User: How can a small helical binder cover a protein surface where exposed hydrocarbon lies among both acidic and basic side chains? The target is HpaR, the homoprotocatechuate degradation operon regulator from Betaproteobacteria.

Target sequence: MKHRIAYRNLPQLFLKARERLMSHFRPILNHFGVTEQQWRILRLLDEYGQLEPRELCDMCQILSSSMAGVLARMEEVGLICRNRVADDRRRILVQLAPSGDQLIREIAPLIDLQYLHIEQAFGKPVIDDLLNAFEGFIAAEPDVVLHVALSTRPAAFSASKGDQNKQEAGNQAQSASGRKASRK

Starting binder: SEAERLAEAFVEKNAGASEEEYERAHDAYLEIARELVEKSGGGGPLERQALAIPSFLYYLRRLIRRKFRR

Predicted complex (target, then binder):
């Protein structure tokens, strides 16, 4: 190929690295019949006790349009429960149900042991370097990241006249830069 | 469970310890688990012993969080 983007494909490296790691945990999750999304929610509830659905979306990187369905299914099978806040009934807090708490108690030690197997296989220095690099990147708070100036969309892409005048407030999921639980 | 009871007893016995002292103890136990995993080669009786430590540490971390960061 004569042309390619000069910079390394960093987003693709993140996807490959994530899958390389997760492939070694997936058998544990499959054994307990827990999806990766459910596991991300269970972990946070175990750590924080109670969280609002908005907080779960931000911390789990799950779209708000998907979260309601995920929580409904988890509640239906007894992993979580949802309760109204005592002094503000419009707010809902999510927490582990007893079955969810028991499941976490069974899964968590296996996850930790699997990490030790991963360390043995890849080398602890490799795992430590990854942790340091990702924690540093996520915690960084640059003053500004300039964006490339963009022209009008190509005519071949114009799907609708109404959409061309909207700035994509689309939002970058502003919550995608949300704080990690471990920042405390 | 046995791991939970052991973690509770550890915190009771060491009630005066600082958060940093608990973290050092946690890391020392984790190193023992790491060594057991290395020796086991992925199976056998040493692997079961290696699982006991992560179980203990899971409960220890929960108790430390409650003790120092409610």

Expert: It has to shield nonpolar groups from water without stranding charged ones. Here the binder's second and third helices meet a helical patch containing target P109, L110, L113 and L116, bordered by charges such as target D101, R105, D112 and E119. All structures and binding effects discussed here are computational predictions, with no experimental measurements behind them.

User: The first trial gives the binder S55→A + Y59→E. What happens?

Expert: The pair brings a predicted gain and becomes the working design. In helix 3, A55 rests on target P109 as serine did, while E59 forms a salt bridge with target R105, which tyrosine only leaned against. Charge pairing and alanine's preference for helices could both contribute, but this trial cannot separate them.

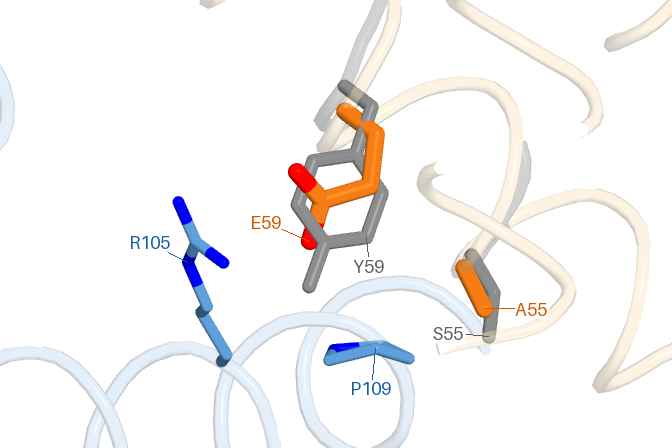
S55→A + Y59→E beside target R105 and P109, with old side chains gray, new ones orange and target residues blue. The close-ups each come from a single predicted structure, whose polar contacts are dashed; some don't hold up in repeat predictions, and the text doesn't count them.

User: What about E47→D in the binder's third helix?

Expert: Predicted affinity is essentially unchanged, and the working design keeps E47. The shorter aspartate loses the hydrogen bond to target H117, only grazing it and target L113. Binder V37 picks up contact with that histidine, which may compensate.

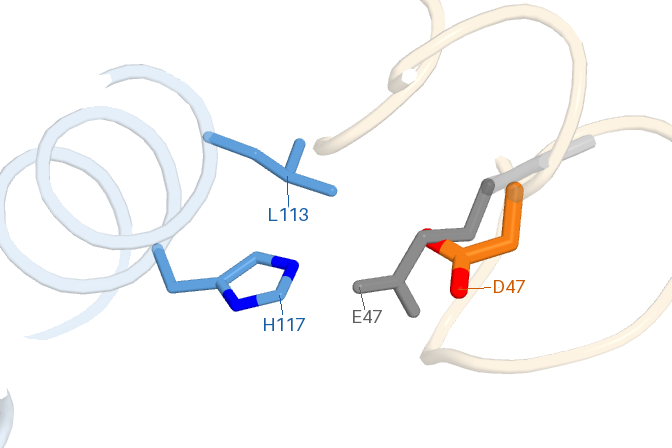
E47→D with target L113 and H117.

User: And E4→D + R62→Q?

Expert: Together they are predicted to be harmless, though neither is adopted. D4, in helix 1, loses the salt bridge to target R105. Q62, in helix 3, gives up bridges to target D46 and D101, but also removes a positive charge near target R105. That relief, plus a new bridge from binder R65 to target E47, may offset the losses.

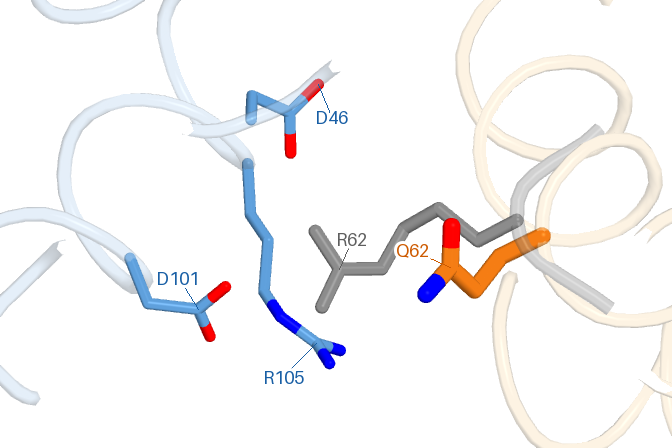
R62→Q with target D46, D101 and R105.

User: How does P54→A fare?

Expert: It is expected to enhance affinity and is carried forward. Both residues touch target P109, but proline lacks a backbone amide hydrogen and strains a helix, so alanine probably steadies helix 3. Elsewhere, binder V37 gains contact with target H117, and binder R65 pairs with target E47.

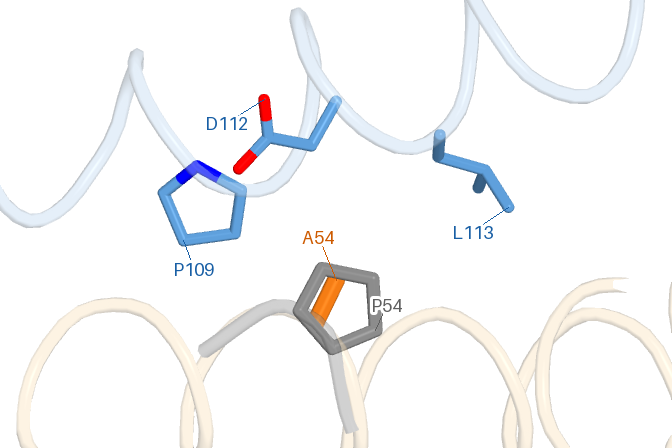
P54→A with target P109, D112 and L113.

User: What does L51→E do, a turn away?

Expert: The result is a large predicted loss, so L51 stays. Leucine nestles against target P109, L110 and L113, whereas the glutamate variant cannot be placed on the target with confidence. Burying a carboxylate among those nonpolar groups would probably cost hydration with little in return.

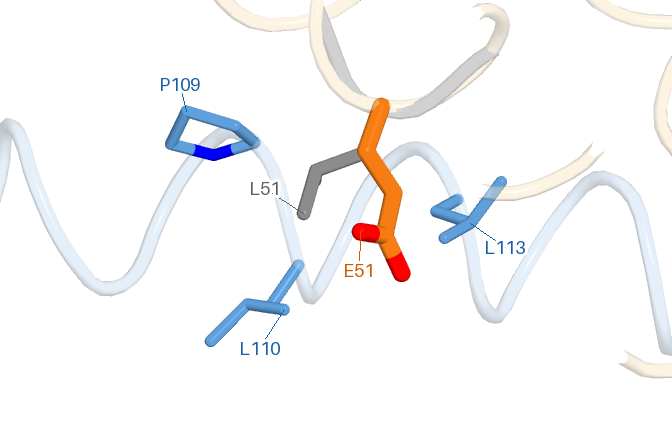
L51→E, with the variant laid onto the earlier design's pose, beside target P109, L110 and L113.

User: Next is Y22→L, in helix 2.

Expert: This mutation is predicted to be helpful and joins the working design. Neither side chain makes lasting contact with the target, so the interface does not explain the result. An effect on the binder's own fold is possible.

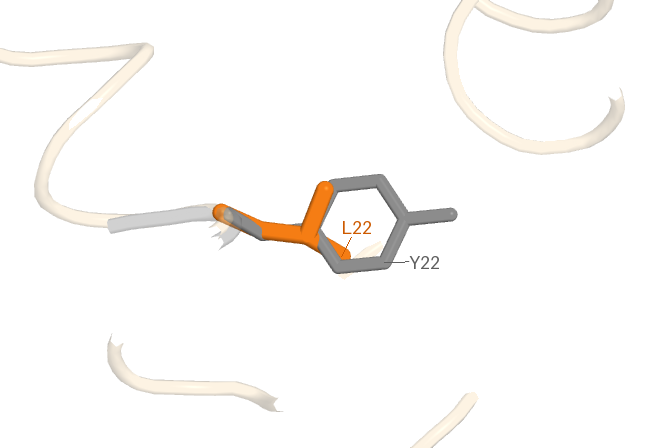
Y22→L, with no target residue close enough to be drawn.

User: What if E4→K reverses the charge in helix 1?

Expert: The prediction hardly moves, and E4 remains. A salt bridge with target R105 gives way to neighboring positive charges, which would normally be unfavorable. As with the earlier aspartate, this position seems forgiving, perhaps because water screens the charges.

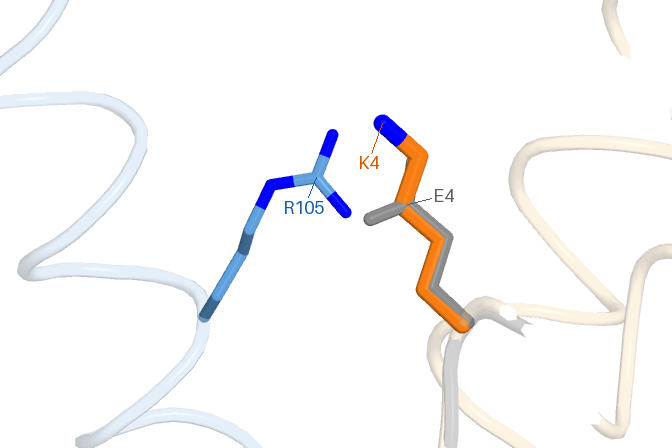
E4→K with target R105.

User: How about R34→H in helix 2?

Expert: Predicted affinity decreases sharply, and the mutation is dropped. Arginine lies against target L116 and K124 and forms a salt bridge with target E119, despite the lysine's like charge. Histidine keeps only the L116 contact, probably because it is shorter and mostly neutral.

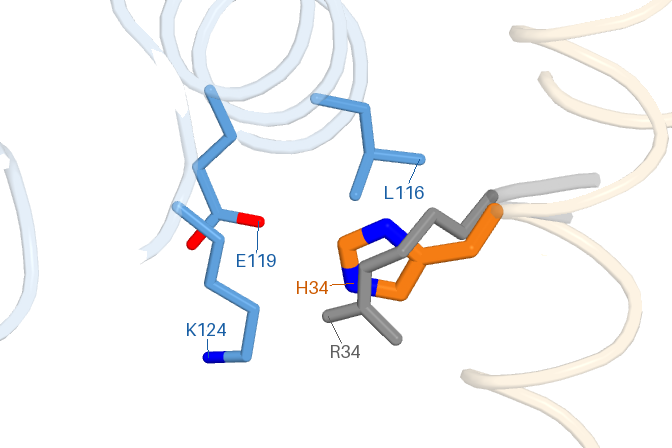
R34→H with target L116, E119 and K124.

User: What does E59→Y do, restoring the starting residue?

Expert: It is expected to reduce affinity, so the working design retains E59. Tyrosine still touches target R105 but cannot form the salt bridge. This isolates position 59 and suggests that glutamate contributed to the first trial's predicted gain, while alanine's share remains unknown.

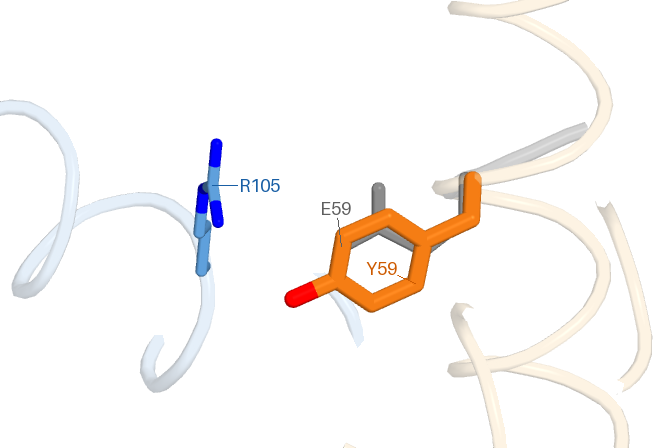
E59→Y with target R105.

User: And R34→M?

Expert: Methionine is predicted to be very harmful and is rejected. It preserves contact with target L116 but loses target E119 and K124, and the bridge from binder R61 to target D112 also disappears. A flexible, uncharged chain apparently cannot replace arginine here.

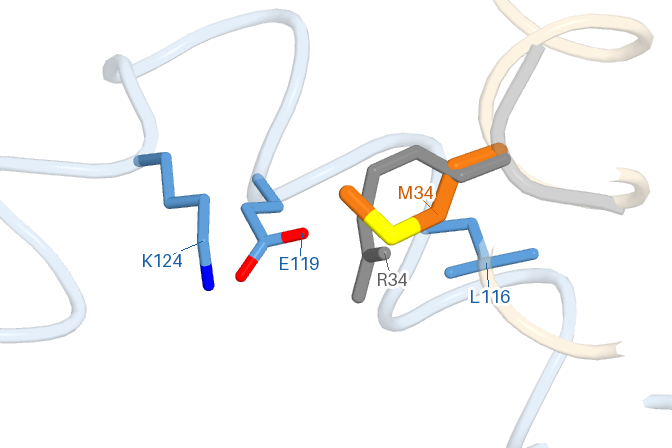
R34→M with target L116, E119 and K124.

User: What comes of E38→S, farther along that helix?

Expert: The predicted effect is neutral, leaving the working design as it is. Glutamate rests against target Q120, which the smaller serine scarcely reaches. That contact seems to contribute little.

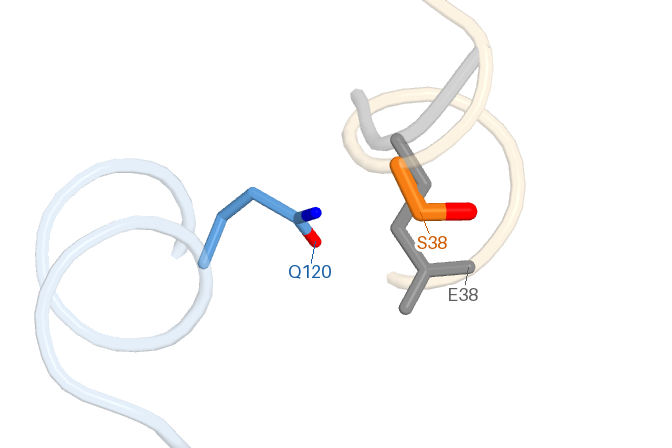
E38→S with target Q120.

User: Back in helix 3, what about A54→K?

Expert: Expected affinity falls steeply, so lysine is not kept. It retains alanine's contact with target P109 and adds a salt bridge to target D112, but binder R61 loses its bridge to that same aspartate. Lysine may simply displace an existing partner while bringing charge close to nonpolar surface.

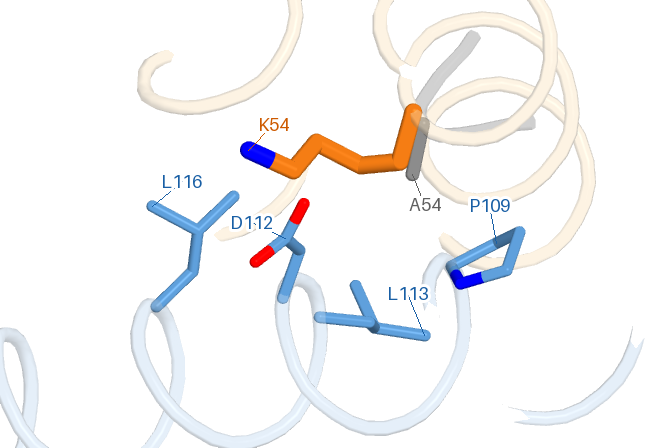
A54→K with target P109, D112, L113 and L116.

User: How does R34→Y compare with the working design?

Expert: It gives a large predicted loss, and arginine stays. Tyrosine lies against target L116, E119 and Q120, but lacks the salt bridge and the contact with target K124. Touching the glutamate seems a poor substitute for complementing its charge.

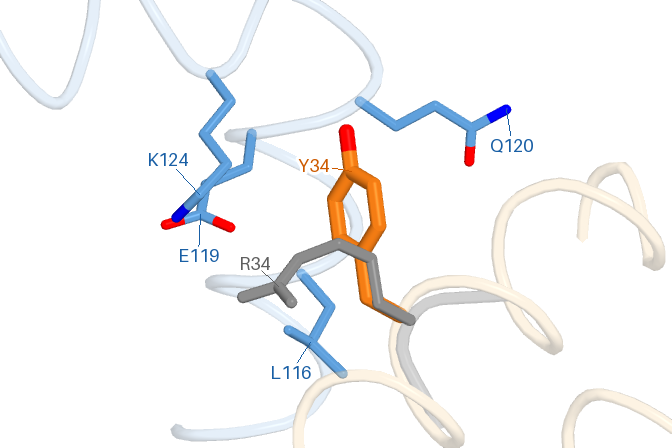
R34→Y with target L116, E119, Q120 and K124.

User: What happens with E38→R + A54→L?

Expert: Predicted affinity increases, and both enter the working design. R38 only brushes target Q120, against which glutamate rested. L54 extends beyond target P109 to D112, L113 and L116, although binder V37 loses contact with target H117. Leucine's broader nonpolar coverage is a plausible explanation, but neither mutation is tested alone.

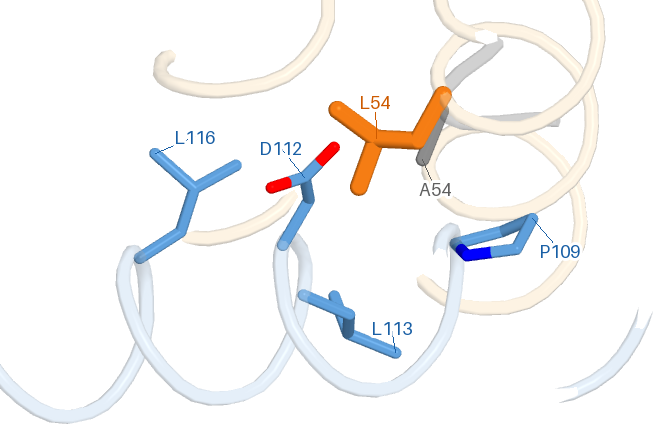
A54→L with target P109, D112, L113 and L116.

User: And A33→K + L51→Q?

Expert: This combination is expected to reduce affinity greatly and is discarded. K33, in helix 2, loses alanine's faint contact with target L116. Q51 keeps target L110 but lets go of P109 and L113, while binder L54 parts from target L116. The result fits the earlier sensitivity to polarity at position 51, though K33 may share responsibility.

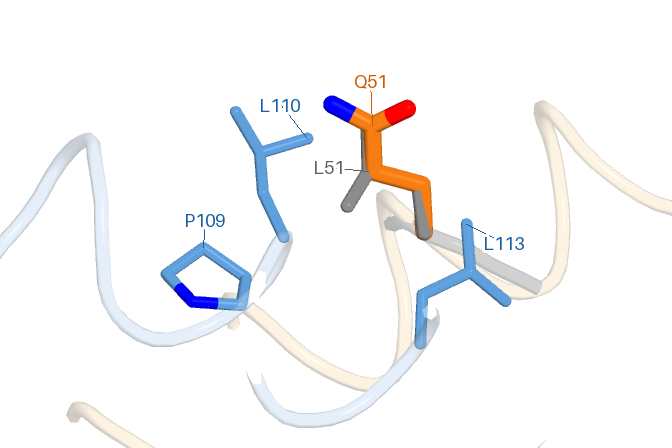
L51→Q with target P109, L110 and L113.

User: What does R34→W do?

Expert: It produces a predicted loss, milder than with the other replacements here, and R34 is retained. Tryptophan covers target L116 and Q120, hydrogen-bonds to target E119 and makes a backbone hydrogen bond with Q120, which binder V37 now touches too. These interactions may partly make up for the missing salt bridge and target K124 contact.

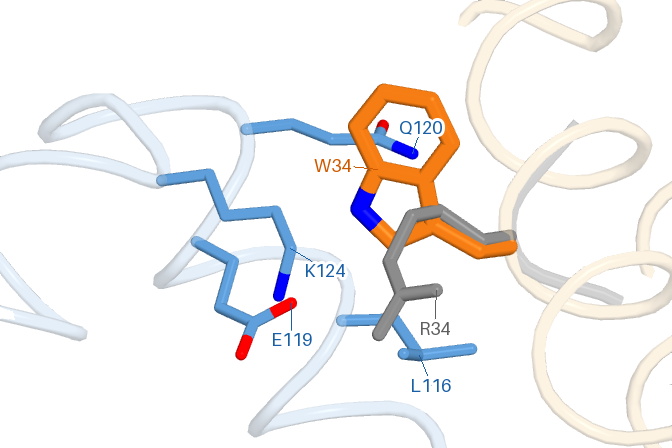
R34→W with target L116, E119, Q120 and K124.

User: Which design comes out best overall?

Expert: The one carrying Y22→L + E38→R + P54→L + S55→A + Y59→E. It shows a large predicted gain over the start, and its interface is modelled with confidence.

Final binder: SEAERLAEAFVEKNAGASEEELERAHDAYLEIARELVRKSGGGGPLERQALAILAFLYELRRLIRRKFRR

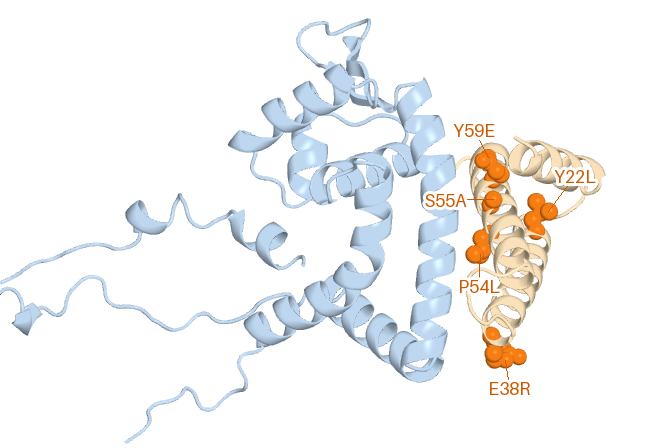
The whole final complex, with the target pale blue, the binder pale orange and side chains that differ from the start as orange spheres.

User: What does this target want from a binder?

Expert: The predictions favor a nonpolar center with well-placed charges around it. Binder L51 covers target P109, L110 and L113, with L54 and A55 alongside, although the individual benefit of those neighbors is unresolved. Position 34 favors arginine, which can lie across target L116 and pair with E119. Position 59 favors glutamate over tyrosine opposite target R105.

Binder Y58, against target D46, R105 and A108, and binder R61, paired with target D112, also sit in the interface but are never varied. The changes tried at binder positions 4, 38, 47 and 62 appear tolerated, and leucine is favored at 22 for reasons the contacts leave open.

The predictions argue against polar side chains at binder position 51, proline or lysine at 54, and giving up arginine at 34. A new salt bridge deserves particular caution when it takes its partner from an existing one.